A phenylalanine on a loop near the target's C-terminus is the landmark of this site, with side chains from four binder helices gathered around it. The target is a CheY or CheY-like receiver domain from Bacteroidota, and the binder is a 94-residue miniprotein.

Target: MSEKTLKIILADDDEADRMLFTDAFTELKSGITIETVNDGMALMDLLHATETQDLPQILFLDINMPQKTGIDCLKEIRADNRFNDVAIAIYSTSSSEKDMDDTFMHGANVYIHKPNSFDKLKKVLEKAIMNFKVYQDPPFNKDNFILNAE

Starting binder: SEARRRARNLDQDLRKAILHYEETGDSAALVAALRAIVEAGLGESLVSEIKRSLGLPPSYRAPASDADIEARLGVSLDEVARYYREPFVPRSAQ

This is the structural model for those sequences.
Amino acid sequence: MSEKTLKIILADDDEADRMLFTDAFTELKSGITIETVNDGMALMDLLHATETQDLPQILFLDINMPQKTGIDCLKEIRADNRFNDVAIAIYSTSSSEKDMDDTFMHGANVYIHKPNSFDKLKKVLEKAIMNFKVYQDPPFNKDNFILNAE
Amino acid sequence: SEARRRARNLDQDLRKAILHYEETGDSAALVAALRAIVEAGLGESLVSEIKRSLGLPPSYRAPASDADIEARLGVSLDEVARYYREPFVPRSAQ
Repeated sequence: MSEKTLKIILADDDEADRMLFTDAFTELKSGITIETVNDGMALMDLLHATETQDLPQILFLDINMPQKTGIDCLKEIRADNRFNDVAIAIYSTSSSEKDMDDTFMHGANVYIHKPNSFDKLKKVLEKAIMNFKVYQDPPFNKDNFILNAE
Repeated sequence: SEARRRARNLDQDLRKAILHYEETGDSAALVAALRAIVEAGLGESLVSEIKRSLGLPPSYRAPASDADIEARLGVSLDEVARYYREPFVPRSAQ
């Protein structure tokens, strides 16, 4: 049961959010490898330097990063077929319909509103991991895009 | 599975094609993306989701069109684009 490591990347420019994210996964289960980057250019450099077999299963992507935004990264990632199997979870404070629509149309798999408590964060991240195959939703269906703690 | 991966790739190609169509008015990529979906045997799944989302009955067919792909699907290119732009529905508690 512990033979395969789940590889996760978080791209988020907020140090406190990166720390809370890492702490939440440490409490959830073993067998998870987490790497964080602090901006969109660092994310793209990391992905391009990573061998295909070592790519993350899940990328958590903040929208509001300076210079190269999460939407910019999303567009670049989805333009490159090498990254097709990387599940992309938007991880954002934004509740705007525009941000949800833009990320959906550019190929994000789920949209997560950053929770306001550590307990909710653990719940939403656990749901995201347990539903890893859900990122391969039935074709042409929008019902599962927004992922909530409850 | 390879089938779900292909379907996901077709869906992502369709989204890109809709964006291009909306930005430029050029429907060529959208027509090609829809043809690929039909050739993969997924045309009925797509049309079913469009009709459900837009509140159209299963018997609905878009008015006659010279565009072959619209006639084959029974929905217009604009109806396809409109489905993908529908507001997100809040999910029930899980």

Structures and changes in binding alike are computed predictions, not measurements.

That phenylalanine is target F140, surrounded by binder D11, I37, L42, L46 and Y83. Binder helix 1 also runs past target R78, D85, F104 and M105, while helix 5 and the tail after it reach target E97, D101 and K142. Each round mutates the working design, the best binder so far, and is compared with it.

Round 1 combines Q12R and R61E. Q12, in helix 1, rests against target R78, while the loop residue R61 has no lasting contact. The variant's interface is predicted to bind better, and it becomes the working design. R12 stays against R78 despite their like charges, and E61 remains off the target. Binder L14 and E49 gain contacts with target F140 and N141, which may help, but neither mutation can be credited alone.

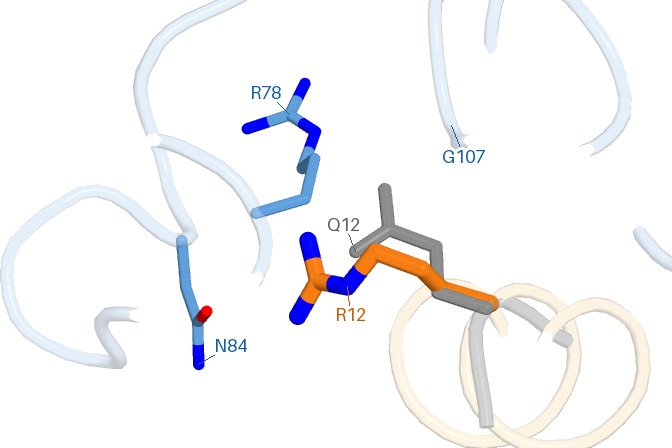
Q12R beside target R78, N84 and G107, with the old side chain gray, the new one orange and target residues blue. In every panel, a dashed line is a polar contact in that particular model; the description keeps to bonds found in a majority of the models.

Round 2 pairs E49A with F88L. E49, in helix 3, touches target F140 and hydrogen-bonds to N141. F88, in the tail, sits among target M100, D101, F104, K142, F145 and I146. Predicted affinity is severely compromised. A49 only grazes F140, L88 no longer reaches D101 or I146, and the salt bridge from binder R52 to target D143 disappears. A lost hydrogen bond and a less well filled pocket could both contribute.

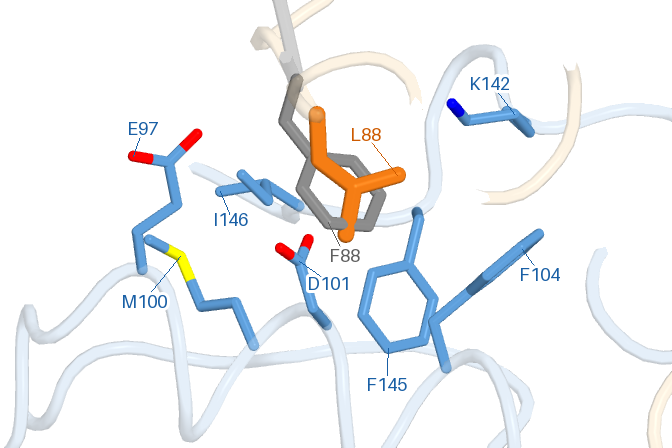
F88L among target E97, M100, D101, F104, K142, F145 and I146.

Round 3 brings K16D and F88S. K16, in helix 1, hydrogen-bonds to the backbone of target R78, and F88 occupies its largely hydrophobic pocket. The predicted effect on binding is a large reduction. The binder cannot be placed with confidence, so there are no new contacts to read. Aspartate cannot donate lysine's hydrogen bond and serine is small and polar, so either could be responsible.

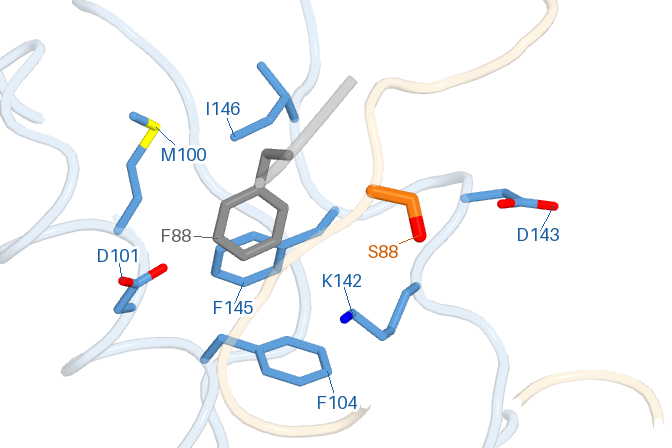
F88S with target M100, D101, F104, K142, F145 and I146.

Round 4 tests L46Y, in helix 3, where the leucine lies against target F140. The modelled interface binds far worse. Y46 meets target P139 instead, binder L14 loses F140, and binder D11 loses its hydrogen bond to the F140 backbone. The tyrosine is probably a poor fit for this space and shifts the target loop against the binder.

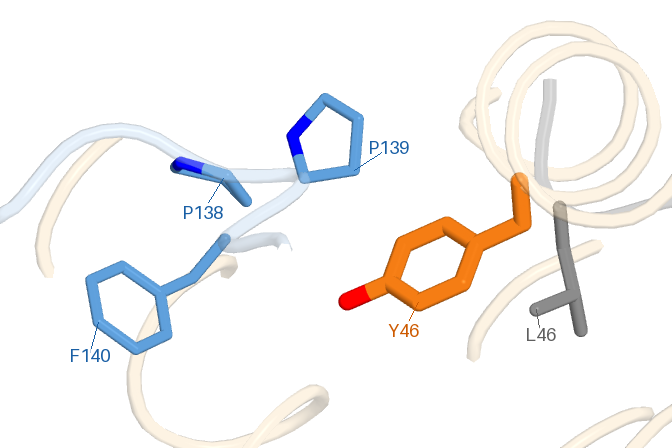
L46Y near target P138, P139 and F140.

Round 5 makes A81V, at a helix 5 position with no steady target contact. Predicted affinity is improved, and the mutation joins the working design. V81 does not engage the target either. However, binder Y83 gains a hydrogen bond to the target K142 backbone, and binder P87 and F88 settle against target E97, although binder L14 and R85 lose touch with target F140 and M105. The valine may act indirectly, adjusting how helix 5 and the tail sit.

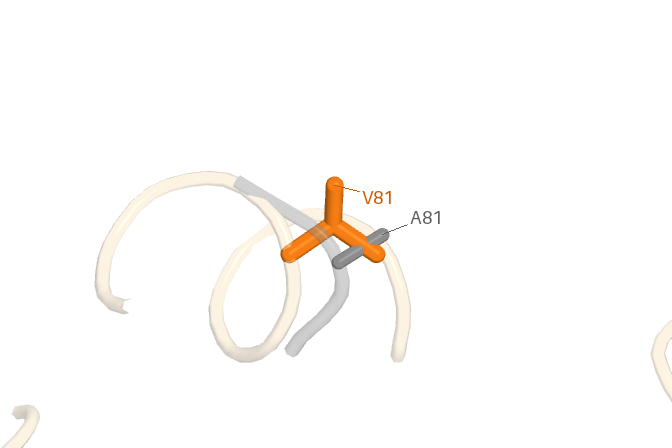
A81V, with no target residue close enough to be drawn.

Round 6 tries L19V in helix 1, where the leucine touches target M105 and H106. The computed effect on binding is about neutral, so the working design keeps leucine. The shorter V19 retains M105 and gives up H106, suggesting that the reach to the histidine adds little.

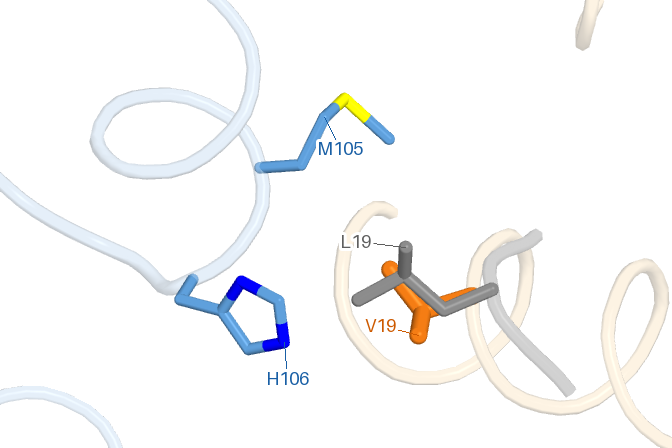
L19V beside target M105 and H106.

Round 7 combines R5H and R12D in helix 1. R5 forms a salt bridge with target D85, while R12 lies along target R78 and hydrogen-bonds to the N84 backbone. The variant is predicted to bind far worse. H5 hardly reaches D85, and D12 has no stable partner. An aspartate near R78 looks attractive on charge alone, but it may be too short, and it cannot donate arginine's hydrogen bond. The lost salt bridge could equally explain the result.

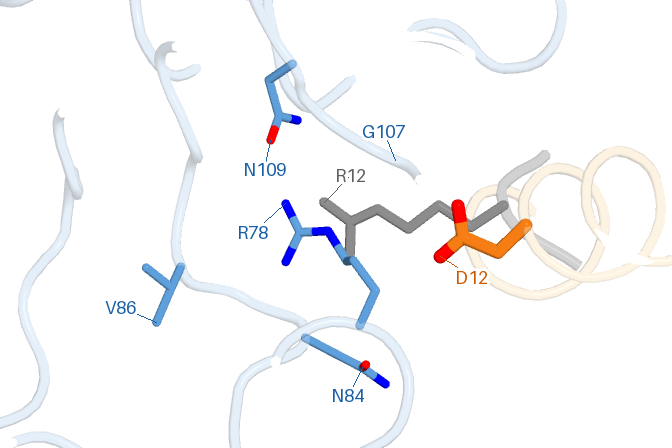
R12D with target R78, N84, V86, G107 and N109.

Round 8 introduces P87Y in the tail, where the proline leans on target E97. Expected affinity is compromised. Y87 only brushes E97, binder Y83 and Y84 lose hydrogen bonds to target K142, and Y83 slips off target F140. Proline restricts the backbone, so it plausibly holds this stretch in a shape that suits the target loop.

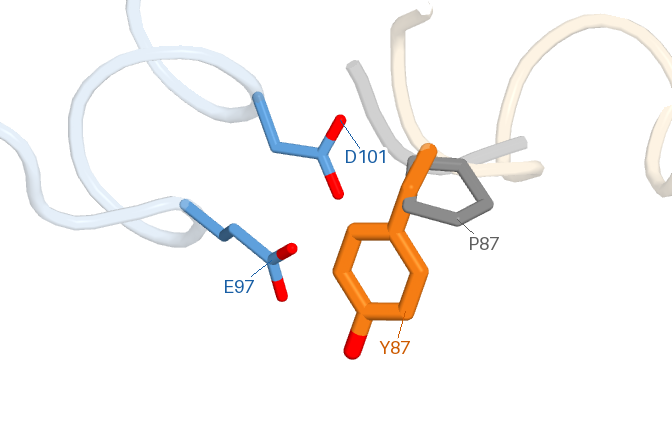
P87Y near target E97 and D101.

Round 9 makes R8K in helix 1. The arginine forms a salt bridge with target D85 and touches Q136. The predicted effect is essentially neutral, and the mutation is not kept. K8 holds neither contact, so this salt bridge seems dispensable, perhaps because binder R5 also pairs with D85.

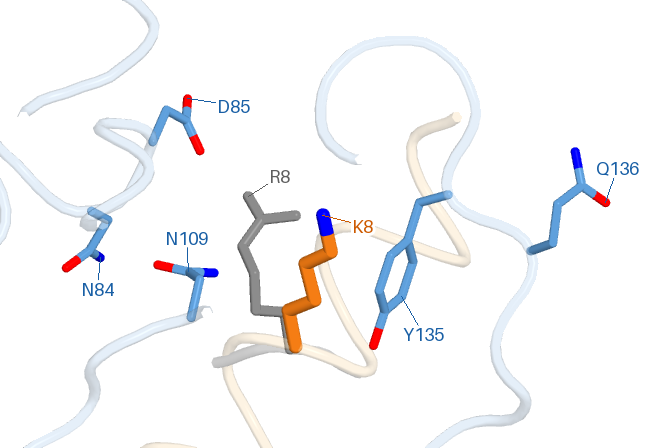
R8K with target N84, D85, N109, Y135 and Q136.

Round 10 applies the same exchange in helix 3, R52K, where the arginine pairs with target D143. The modelled interface binds much as before, and R52 stays. K52 finds no steady partner. Salt bridges open to water often contribute little, which may be the case here.

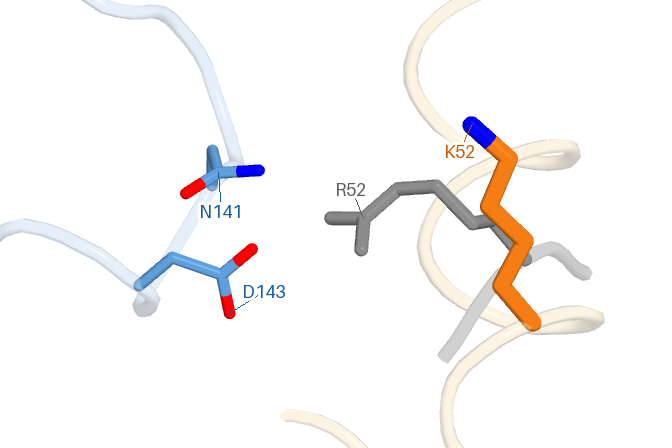
R52K near target N141 and D143.

Round 11 joins I18V and E49L. I18, in helix 1, touches target M105, and E49 hydrogen-bonds to target N141. Predicted affinity is compromised. V18 still meets M105, and L49 lies against F140 and N141 without the hydrogen bond, while binder Y83 loses F140. Greasy contact may be a poor substitute for the polar one, though the smaller side chain at 18 could also carry a cost.

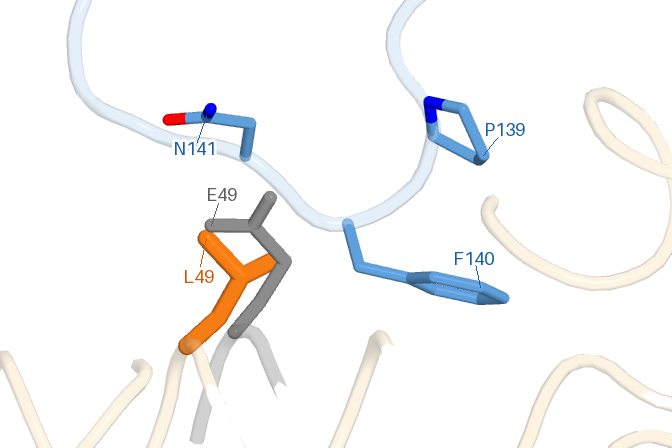
E49L beside target P139, F140 and N141.

Round 12 tests R8S, replacing the arginine that touches target D85 and Q136. The computed effect on binding is close to neutral, and the working design stands. S8 makes no lasting contact, and binder D11 and Y83 each lose an interaction with target F140 at no clear cost. Together with the lysine variant, this suggests that position 8 needs neither length nor charge.

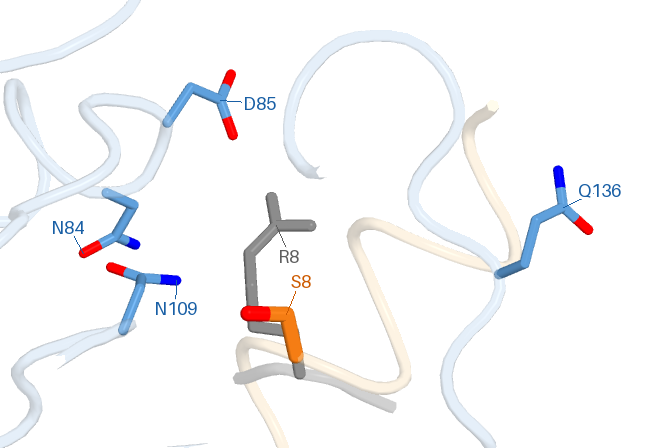
R8S with target N84, D85, N109 and Q136.

Round 13 makes L46N, at the leucine that flanks target F140. The interface is predicted to bind far worse. N46 still touches F140 and adds a hydrogen bond to the target P139 backbone, but binder D11 loses both its contact with F140 and its hydrogen bond there. Since a large aromatic and a small amide both rearrange this region, it probably needs leucine's combination of size and hydrophobicity.

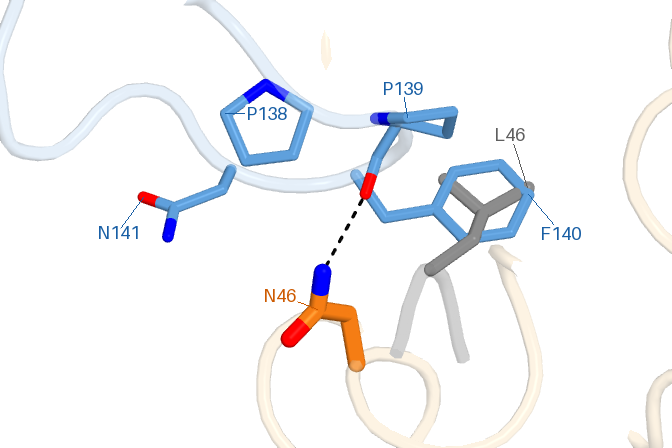
L46N with target P138, P139, F140 and N141, the old binder laid onto the new pose.

Round 14 pairs D11N with R85T. D11, in helix 1, lies against target F140 and hydrogen-bonds to its backbone, while R85, in helix 5, forms a salt bridge with target D101. Expected affinity is heavily compromised. N11 merely skims target P139, T85 scarcely reaches D101 or K142, and binder E49 loses its hydrogen bond to target N141. Two polar anchors go at once, and their shares of the loss cannot be separated.

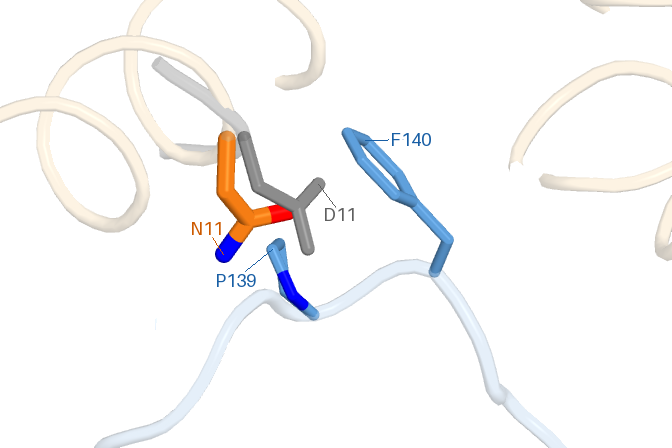
D11N beside target P139 and F140.

Round 15 tries Y83F in helix 5. The tyrosine contacts target F140 and K142 and hydrogen-bonds to the backbone of both. The predicted effect is roughly neutral, and tyrosine is retained. F83 loses the hydrogen bonds but stays against both residues, suggesting that the ring matters more than the hydroxyl.

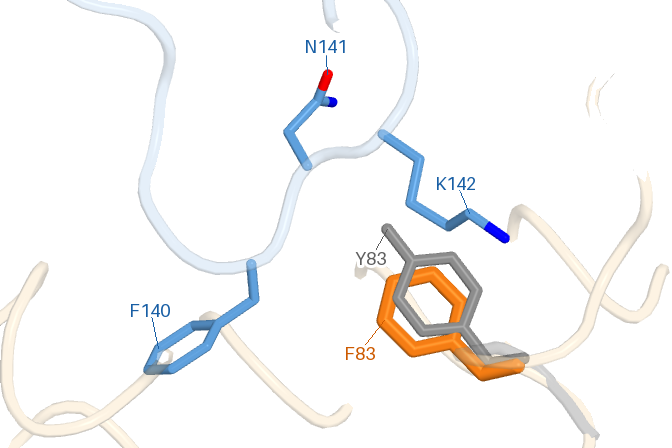
Y83F with target F140, N141 and K142.

Round 16 combines I37K and E49M. I37, in helix 2, touches target F140, and E49 has its hydrogen bond to target N141. The modelled interface binds far worse. K37 makes no steady contact, and M49 touches N141 without bonding to it. A charged side chain likely suits the hydrophobic surroundings of F140 poorly. Every replacement of E49 also accompanies a predicted loss, but always alongside another mutation.

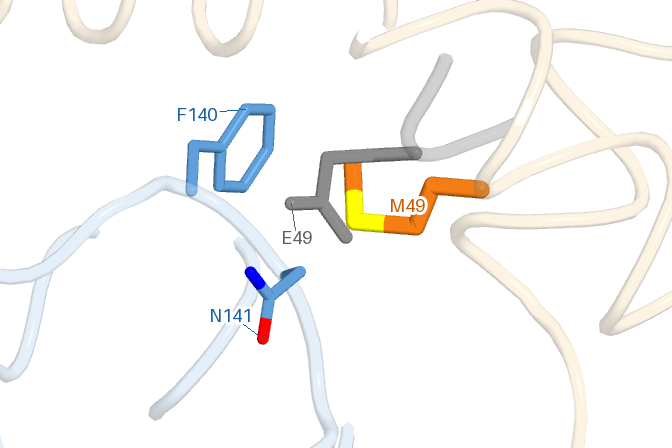
E49M near target F140 and N141.

Round 17 makes R85H, at the arginine paired with target D101. Predicted affinity is about unaltered, and the arginine stays. H85 hydrogen-bonds to D101 and also touches target M105. A hydrogen bond can apparently stand in for the salt bridge, an option that the shorter threonine did not realize.

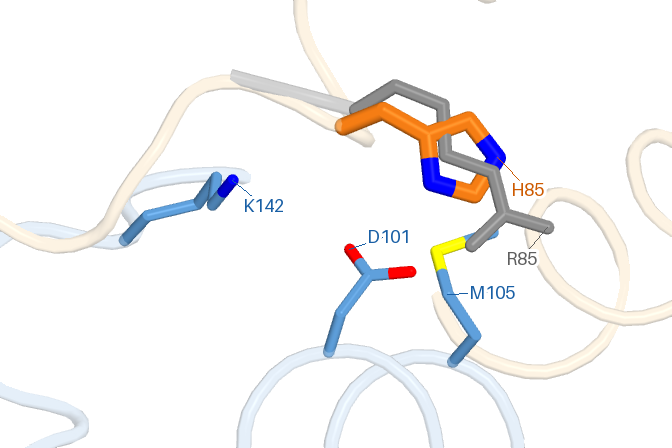
R85H with target D101, M105 and K142.

Round 18 introduces R15Y in helix 1. The arginine lies across target F104 and M105 and hydrogen-bonds to the F104 backbone. The predicted effect on binding is a large reduction, and no reliable arrangement of the complex emerges. Arginine offers a flexible nonpolar stem with hydrogen-bond donors at its tip, and a rigid ring probably cannot reproduce both roles.

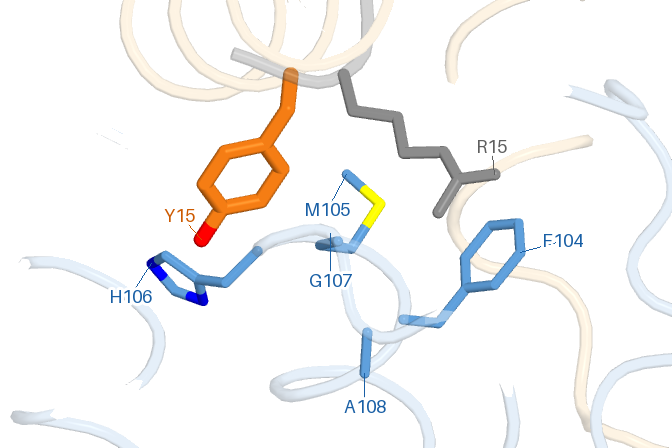
R15Y with target F104, M105, H106, G107 and A108.

The best design overall is the working design from round 5, carrying Q12R, R61E and A81V. It is predicted to bind better than the starting binder, with a confidently modelled interface.

Final binder: SEARRRARNLDRDLRKAILHYEETGDSAALVAALRAIVEAGLGESLVSEIKRSLGLPPSYEAPASDADIEARLGVSLDEVVRYYREPFVPRSAQ

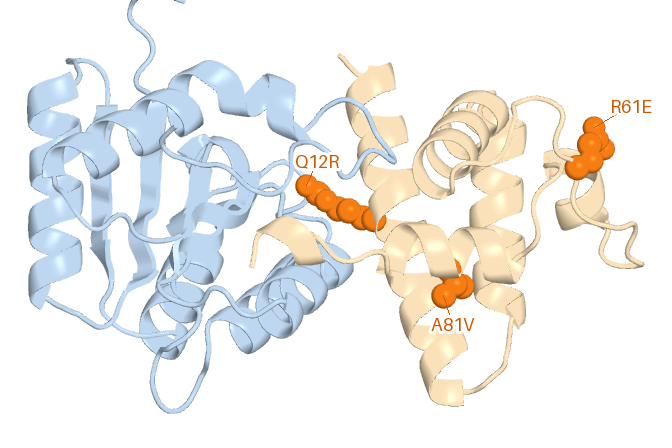
The final complex, with the target pale blue, the binder pale orange and side chains that differ from the start as orange spheres.

For this target, the predictions favor a snug hydrophobic enclosure for F140, with leucine at binder position 46, probably isoleucine at 37, and an aromatic ring at 83. Against target F104 and M105 they favor arginine at binder position 15. In and near the tail they favor valine at 81 and proline at 87, both probably for shape, and phenylalanine at 88 to fill the pocket by target M100, F104 and F145.

The case for F88 and I37 rests on paired mutations, as does that for the binder's polar anchors R5, D11, R12, K16 and E49, so keeping them is prudent rather than proven. Position 85 appears to need a side chain that can bond to target D101, and either arginine or histidine serves. Positions 8, 19 and 52 tolerate the substitutions tried. The predictions argue against bulky or polar replacements at 46, tyrosine at 15 or 87, and choosing a residue by charge alone without considering its reach.